# Tuning a minibinder against an actinomycete ATPase

The target is an ATPase from Actinomycetes, or possibly one domain of it: MNGGELSVTTPGEREIVLTRSFDAPRHLVFRALTTPELLKRWLGARGWNLVGCEIDLRVGGRWRFVHRGPDGSEMAHGGVYQEVIEPSRLIYTEMFDNQSYEGESLITQLLVEERGMTTLTSSVLYASQEARDTVLQYPMARGVSQSYERLDTVLADLRNRQGDTT

The starting binder is a 66-residue miniprotein: SEEDTEEEKKLKKLIHPLLLMGMDLYAALGDDDDDDDEDEIREAIEEVMRMIAAARKALERLERAR

Here is the predicted structure of the unmutated complex.
Amino acid sequence: MNGGELSVTTPGEREIVLTRSFDAPRHLVFRALTTPELLKRWLGARGWNLVGCEIDLRVGGRWRFVHRGPDGSEMAHGGVYQEVIEPSRLIYTEMFDNQSYEGESLITQLLVEERGMTTLTSSVLYASQEARDTVLQYPMARGVSQSYERLDTVLADLRNRQGDTT
Amino acid sequence: SEEDTEEEKKLKKLIHPLLLMGMDLYAALGDDDDDDDEDEIREAIEEVMRMIAAARKALERLERAR
């Protein structure tokens, strides 16, 4: 069974919601979202590397990712965890260095498992409609889809190592 | 410095979108498209990278002039 297809929707004026299903139990998806060693294997658009990845996985803990492109350009972002419910839900803030729109965003990641498949819903709430509309001017789906395809591979590897836990 | 001028704020606001455009262009490179599309994508990448370099150079000059 192949992985799901990325869906990007805008249900509210300040929201962008990304949905993707994975052929793995949700505790593995949660690990892949929260473990720096794993994140470095899958997160990022083609040609960009996650060169910095810090996660203090607790309420009030900070996170920070630094991506580096082929020309040496860096893009960094980070925030604060507001809720950590393993293995089903994360809530955290996000700001980009040199962010082109005003205000923090709030990201909710929800993991729902059915029949050995996990659906990840990532809901991004922006500070205003203007901020959300600014983000929509730039295509994101291709890079996110490429990252999630690599995540499929990471999850398959993790599942094979856990063959005893059916 | 402690606060950016309005001109500095404008330049910083250009860099982030240019980085996002660059990331998407690199993501498009090597898709299942024709080889002809690849040349156009590489040209667009070069243009975006020149724009980022120019914006950073202008920002550096403004910061020195303060």
């Amino acid at each position: 069974m192949n992985g799901g297809e990325l869906s990007v929707t805008t249900p509210g004026e300040r929201e962008i919601v990304l949905t993707r299903s994975f052929d793995a139990p949700r505790h593995l998806v949660f690990r892949a979202l929260t473990t720096p060693e794993l994140l470095k294997r899958w997160l990022g658009a083609r040609g960009w590397n996650l060169v910095g990845c810090e996660i203090d996985l607790r309420v009030g803990g900070r996170w920070r990712f630094v991506h580096r492109g082929p020309d040496g350009s860096e893009m960094a972002h980070g925030g604060v965890y507001q809720e950590v419910i393993e293995p089903s839900r994360l809530i955290y803030t996000e700001m980009f260095d040199n962010q082109s729109y005003e205000g923090e965003s709030l990201i909710t990641q929800l993991l729902v498992e059915e029949r050995g498949m996990t659906t990840l819903t990532s809901s991004v709430l922006y500070a205003s409609q203007e901020a959300r509309d600014t983000v929509l001017q730039y295509p994101m789906a291709r890079g996110v889809s490429q990252s999630y395809e690599r995540l499929d591979t990471v999850l398959a590897d993790l599942r094979n190592r856990q063959g005893d836990t059916t | 410095s402690e606060e950016d001028t309005e001109e500095e704020k404008k330049l910083k606001k250009l860099i982030h979108p240019l980085l996002l455009m660059g990331m998407d262009l690199y993501a498009a490179l090597g898709d299942d498209d024709d080889d002809d599309d690849e040349d156009e994508i590489r040209e667009a990448i070069e243009e975006v990278m020149r724009m980022i370099a120019a914006a950073r150079k202008a920002l550096e000059r403004l910061e020195r002039a303060r």

The site combines strand residues of the target (S73, M75, F96), several loops (bearing W48, P70, D71, N98 to E102, Y138 and P139) and a helix carrying R142 and Q146. The binder's first helix lies across this surface, while its second reaches D71 and S73.

All structures and outcomes here come from computer prediction, with nothing measured at the bench. Each round modifies the incumbent, the best design so far, and is judged against it.

## Round 1: D24→S

Binder D24, in the first helix, rests against target P139 and forms a salt bridge with R142. If serine is introduced here, binding is predicted to stay about the same, so the starting design remains the incumbent.

S24 gives up the salt bridge and hydrogen bonds to the backbone of P139. One polar interaction may roughly pay for the other.

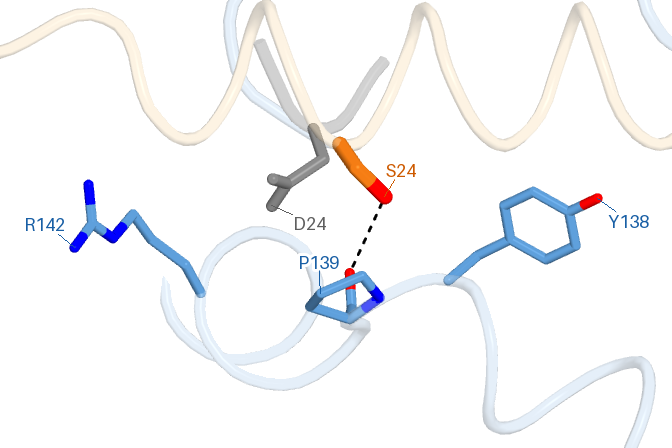
D24→S beside target Y138, P139 and R142, with the old side chain in gray, the new one in orange and target residues in blue. Only one of the repeated predictions is pictured each time, with dashes for its possible hydrogen bonds; the text goes by what most predictions agree on, which may be fewer bonds.

## Round 2: M49→K

Binder M49, in the second helix, lies against the acidic target residue D71. The M49→K variant's predicted affinity increases, and it becomes the incumbent.

K49 only grazes D71, so a salt bridge is not the evident cause. Elsewhere, binder M23 gains contact with target A45, and binder L29 makes a backbone hydrogen bond to target R46. A water-friendly side chain may suit this polar spot better than methionine does.

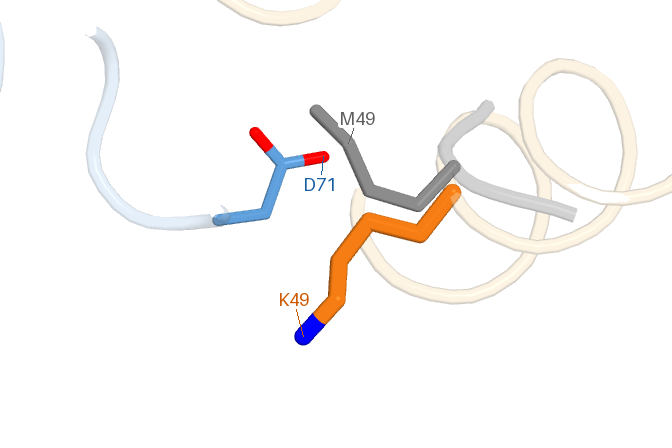
M49→K with target D71.

## Round 3: L20→M

Binder L20 sits against target M75 and Y138, a largely hydrophobic patch. Set against the incumbent, L20→M is predicted to bind more weakly and is dropped.

M20 reaches the same partners, but binder M21 loses touch with Y138. Branched leucine probably fits this space better than the longer, more flexible methionine.

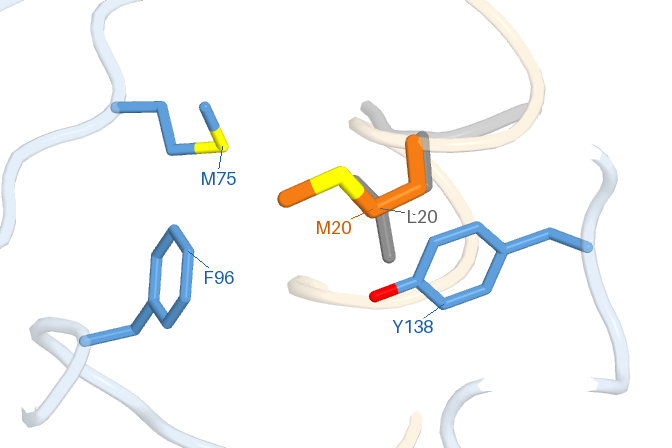
L20→M among target M75, F96 and Y138.

## Round 4: G22→N

Binder G22, in the first helix, has no consistent contact with the target. In the computational screen, G22→N is predicted to leave binding essentially unchanged, and glycine stays.

N22 lies against target W48 and hydrogen bonds to W48 and D71, while binder H16 gains a hydrogen bond to the target's S100 backbone. However, H16 loses M75, and the M23 and L29 contacts from round 2 disappear. The gains and losses seem to cancel.

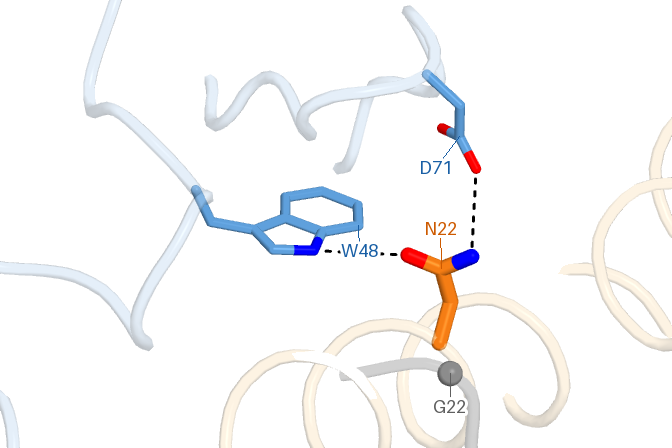
G22→N next to target W48 and D71.

## Round 5: D24→S

The serine change returns, now with K49 present. Binder D24 still touches target P139 and pairs with R142. If it becomes serine in this background, binding is expected to weaken, so D24 is kept.

S24 again bonds to the P139 backbone, but this time binder M23 loses target A45 and binder L29 loses R46. The same local trade apparently costs more when neighbouring contacts go with it.

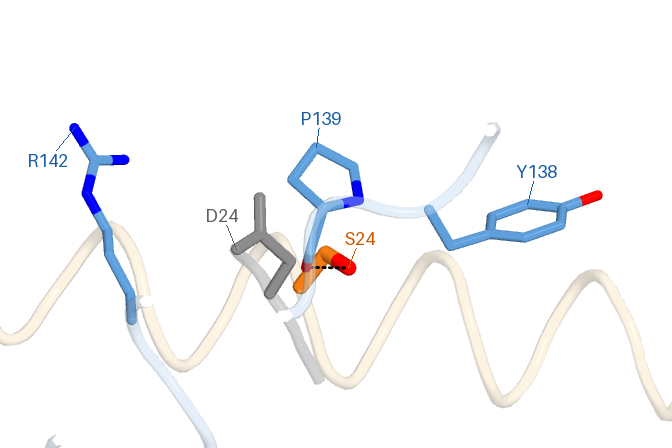
D24→S with target Y138, P139 and R142.

## Round 6: K13→H/A27→S/A28→D

Binder K13 brushes target N98, Q99, S100 and E102. Binder A27 and A28 both lie against target R142, and the A27 backbone hydrogen bonds to Q146. The triple variant's predicted affinity falls sharply, and it is discarded.

It cannot be placed reliably on the target, so there are no new contacts to read. Larger, polar replacements for the alanines may crowd R142, but the three effects cannot be separated.

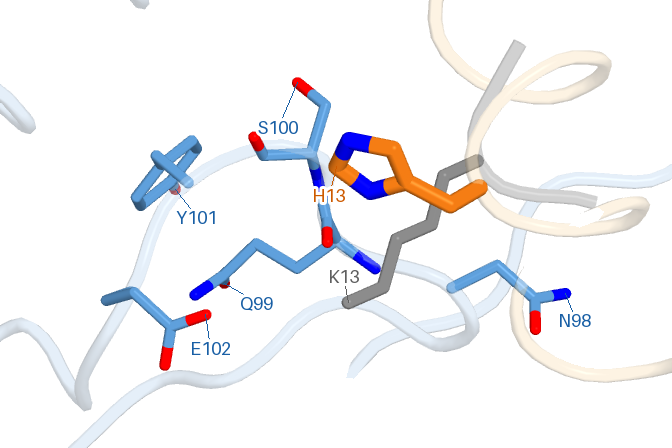
K13→H near target N98, Q99, S100, Y101 and E102, with the variant laid onto the earlier design's pose.

## Round 7: M21→V/A27→I/L29→V

Binder M21 touches target Y138, A27 meets R142 and Q146, and L29, in the loop after the first helix, bonds through its backbone to R46. Compared with the incumbent, this variant is predicted to bind far more weakly and is rejected.

No dependable bound arrangement emerges. Valine and isoleucine branch close to the backbone and favor helices less than methionine and alanine do. Both crowding and helix strain are plausible, though no single change can be blamed.

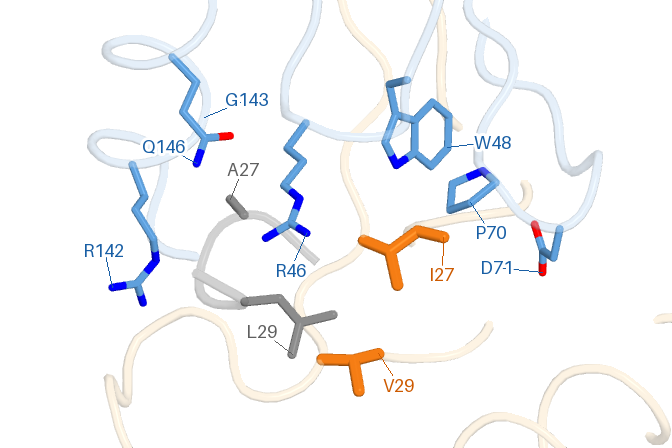
A27→I and L29→V laid onto the earlier design's pose, with target R46, W48, P70, D71, R142, G143 and Q146.

## Round 8: Y26→H

Binder Y26, late in the first helix, rests on target P70. The screen predicts that Y26→H weakens binding, and tyrosine is retained.

H26 still touches P70, but the bond between binder L29 and target R46 is lost. Aromatic rings stack well on proline, and the smaller, more polar histidine probably offers a poorer surface.

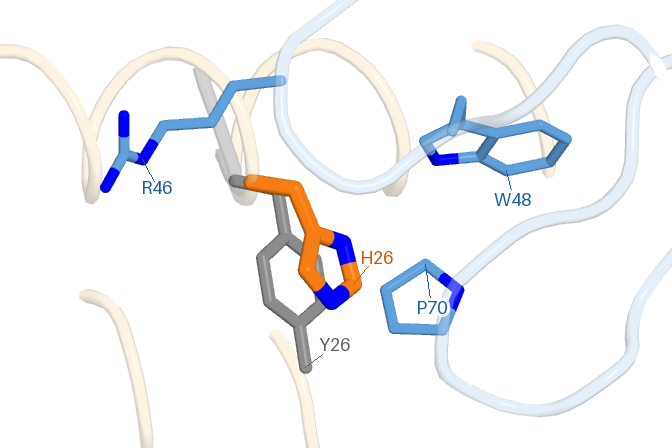
Y26→H with target R46, W48 and P70.

## Round 9: A28→V

Binder A28 presents its methyl group to target R142. If valine is introduced, binding is predicted to weaken greatly, and the incumbent stands.

The variant has no trustworthy position on the target. As a single change, it shows that position 28 is sensitive in its own right, perhaps because a branched side chain crowds the arginine or unsettles the helix end.

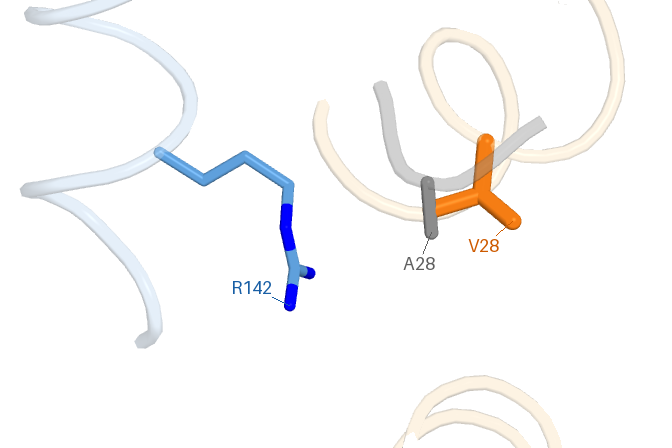
A28→V beside target R142.

## Round 10: A28→I

The same binder alanine, against target R142, now becomes isoleucine. This variant's computed affinity decreases steeply, so A28 stays.

Again the placement is too uncertain to interpret. Together with valine, and consistent with the aspartate in round 6, this suggests that position 28 needs a small, helix-friendly residue.

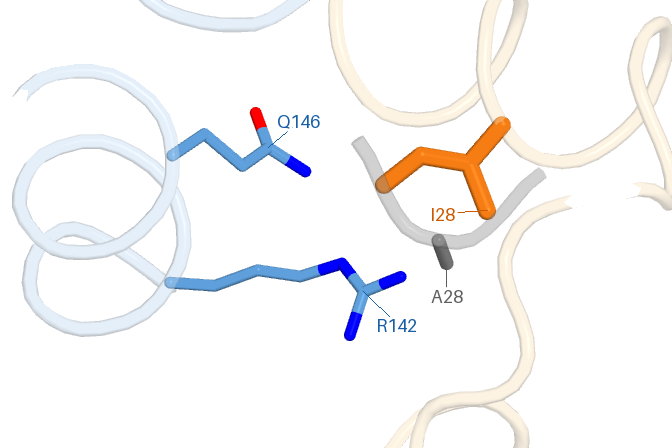
A28→I with target R142 and Q146.

## Round 11: M23→L

Binder M23, in the first helix, nestles among target A45, W48 and M75. Against the incumbent, M23→L is predicted to bind much more weakly and is set aside.

No convincing complex is obtained. Leucine is similarly hydrophobic, so shape is the likely issue: a slender methionine can bend into a space that a forked side chain cannot. Round 3 favored the opposite choice, so these residues are not freely interchangeable.

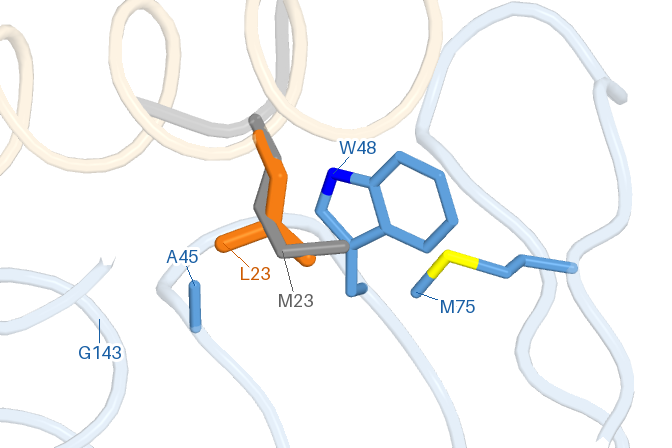
M23→L among target A45, W48, M75 and G143.

## Round 12: P17→A/L20→M/K57→E

Binder P17 touches target Y138, L20 touches M75 and Y138, and K57, in the second helix, has no lasting target contact. In the screen, the combination is predicted to weaken binding and is not carried forward.

A17 and M20 keep those partners, and E57 makes no steady contact either. Binder H16 trades target M75 for S100, and the L29 bond to R46 goes. L20→M was unfavorable alone and could account for the decline, leaving the other changes unjudged.

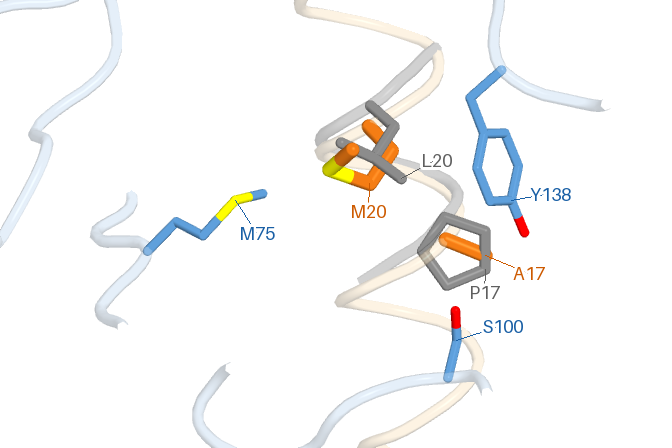
L20→M and P17→A with target M75, S100 and Y138.

## Round 13: A27→G

Binder A27 lies against target R142 and hydrogen bonds through its backbone to Q146. If glycine is introduced, modelled binding weakens substantially, so alanine remains.

G27 keeps the Q146 bond but no longer touches R142, and binder L19 loses target M75. The methyl group probably both fills space and steadies the helix. The larger residues in rounds 6 and 7 also fared badly, though alongside other changes.

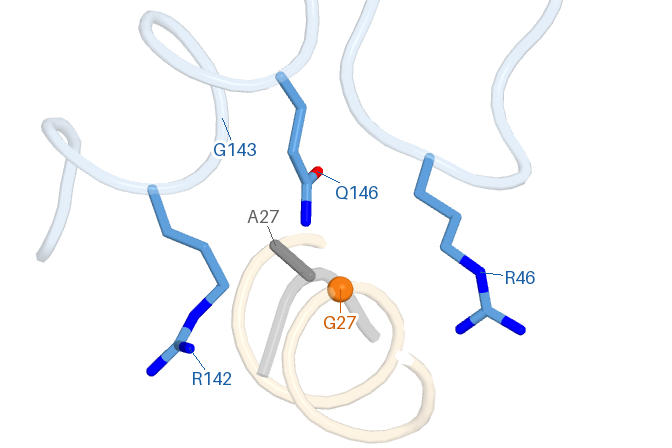
A27→G with target R46, R142, G143 and Q146.

## Round 14: P17→K/M21→E/K49→E

Binder P17 and M21 both contact target Y138, while K49 just reaches D71. The variant's predicted affinity increases, and all three changes enter the new incumbent.

K17 touches target S100 as well as Y138, and E21 keeps the Y138 contact. Removing proline may regularize the helix, and K17 and E21, a turn apart, could pair with each other. Yet E49 puts a negative charge near D71, and the L29 bond to R46 is lost. The contacts do not clearly explain the gain, and no one change can take the credit.

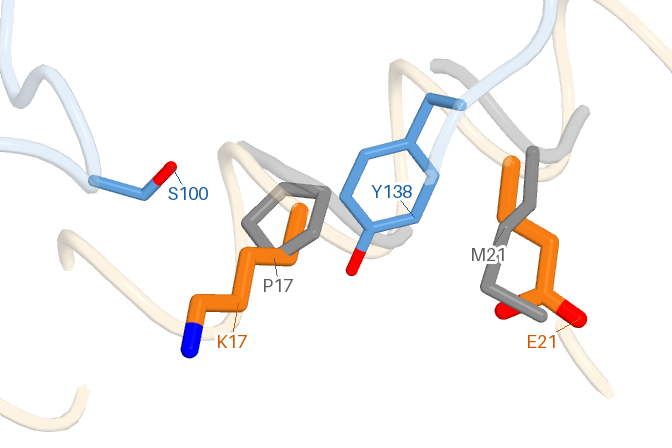
P17→K and M21→E with target S100 and Y138.

## Round 15: E49→M

Binder E49 sits close to the like-charged target D71, and this change restores the original methionine. Relative to the incumbent, the variant is predicted to bind more weakly, so E49 stays.

M49 rests against D71 without the charge conflict, but a salt bridge between binder D31 and target R142 disappears. Methionine has now trailed both lysine and glutamate, which suggests that polarity matters more here than the sign of the charge.

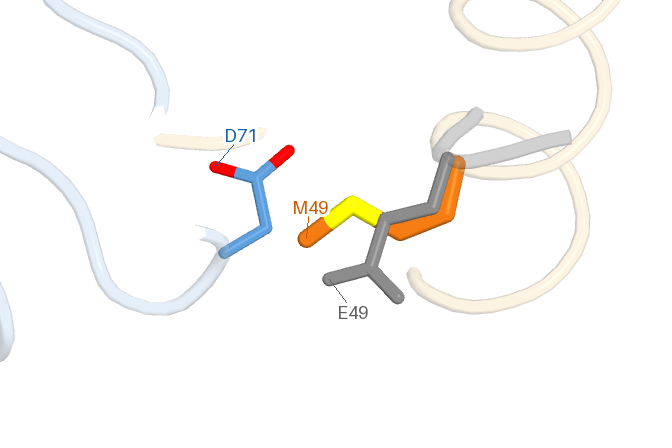
E49→M beside target D71.

## Round 16: K17→Q

Binder K17 lies against target S100 and Y138. The screen predicts about the same binding for K17→Q, and lysine is kept.

Q17 touches the same residues. The positive charge therefore seems dispensable, with either long polar side chain able to cover this spot.

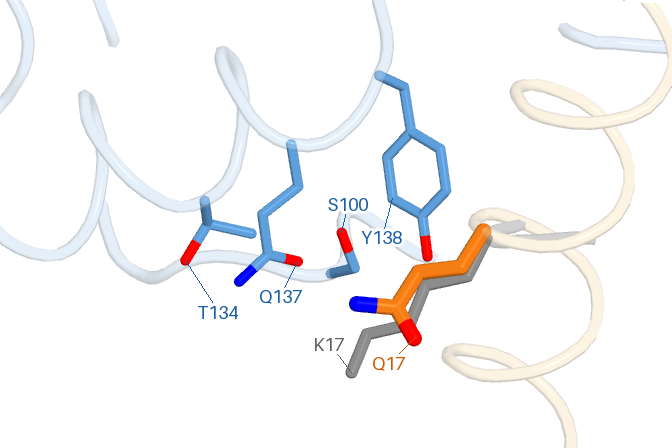
K17→Q with target S100, T134, Q137 and Y138.

## Round 17: Y26→L

Binder Y26, resting on target P70, now becomes leucine. If this change is introduced, binding is expected to weaken, and the incumbent holds.

L26 keeps the P70 contact and even adds a backbone hydrogen bond to target R46. Since neither histidine nor leucine matches tyrosine, its broad aromatic face is probably what suits this surface.

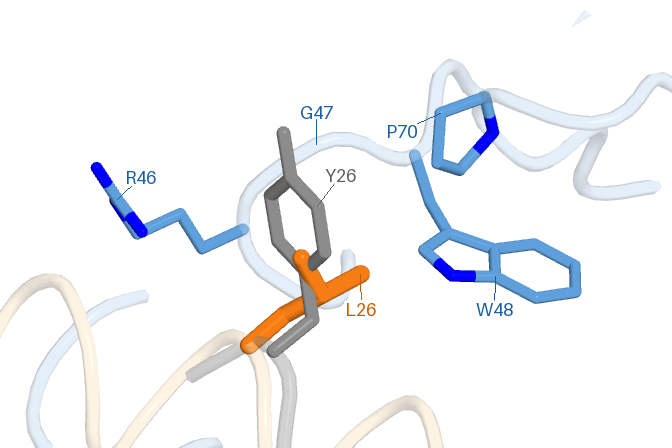
Y26→L with target R46, G47, W48 and P70.

## Round 18: D24→S

Binder D24 still touches target P139 and pairs with R142, but the design now carries K17, E21 and E49. Here the D24→S variant's predicted affinity increases, and it becomes the incumbent.

S24 bonds to the P139 backbone and also touches Y138. Binder H16 gains hydrogen bonds to the side chain and backbone of target S100, and L29 regains R46, although K17 loses S100. With binder D31 pairing with R142, D24's charge may be expendable. One change has thus been neutral, unfavorable and favorable in different backgrounds.

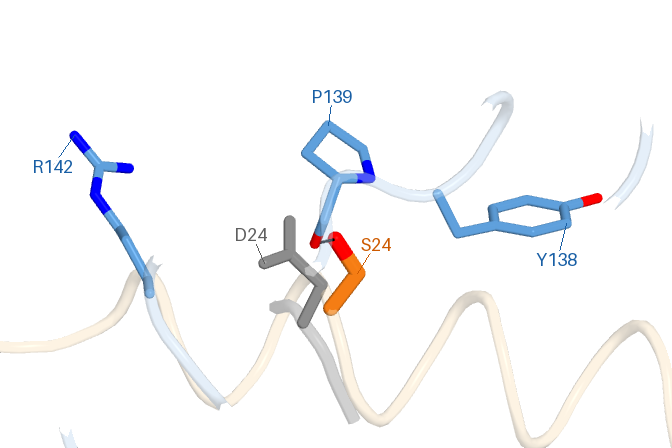
D24→S against target Y138, P139 and R142.

## The final design

The best design overall differs from the start by P17→K/M21→E/D24→S/M49→E: SEEDTEEEKKLKKLIHKLLLEGMSLYAALGDDDDDDDEDEIREAIEEVERMIAAARKALERLERAR

It is predicted to bind far better than the starting design, and its interface is modelled with confidence.

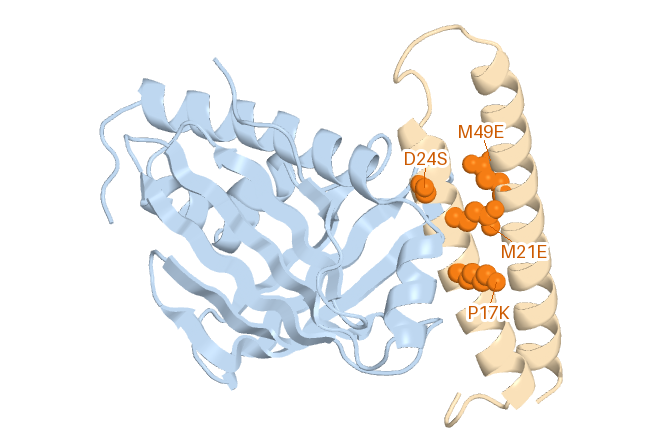
The whole final complex, with the target in pale blue, the binder in pale orange and side chains that differ from the start as orange spheres.

## What this target wants

The predictions favor a first helix with closely fitted hydrophobic side chains: leucine at binder position 20 against target M75 and Y138, methionine at 23 among A45, W48 and M75, and tyrosine at 26 over R46, G47 and P70. They also favor alanine at 27 and 28, near target R142. Binder H16 lies against target M75, F96 and the N98 to S100 loop, and L19 against W48 and M75, though neither was varied.

Around this core, the predictions favor polar residues. Lysine or glutamine serves at binder position 17, and a charged residue outperforms methionine at 49. Glutamate is accommodated at 21, but was never tested alone. Serine at 24 helps only in the last background tried, where binder D31 supplies a salt bridge to target R142.

The predictions argue against branched bulk at 28, glycine at 27, exchanging leucine and methionine at 20 or 23, and histidine or leucine at 26. At this site, extra hydrogen bonds do not guarantee better predicted binding, and preserving the fit of the core appears to matter more.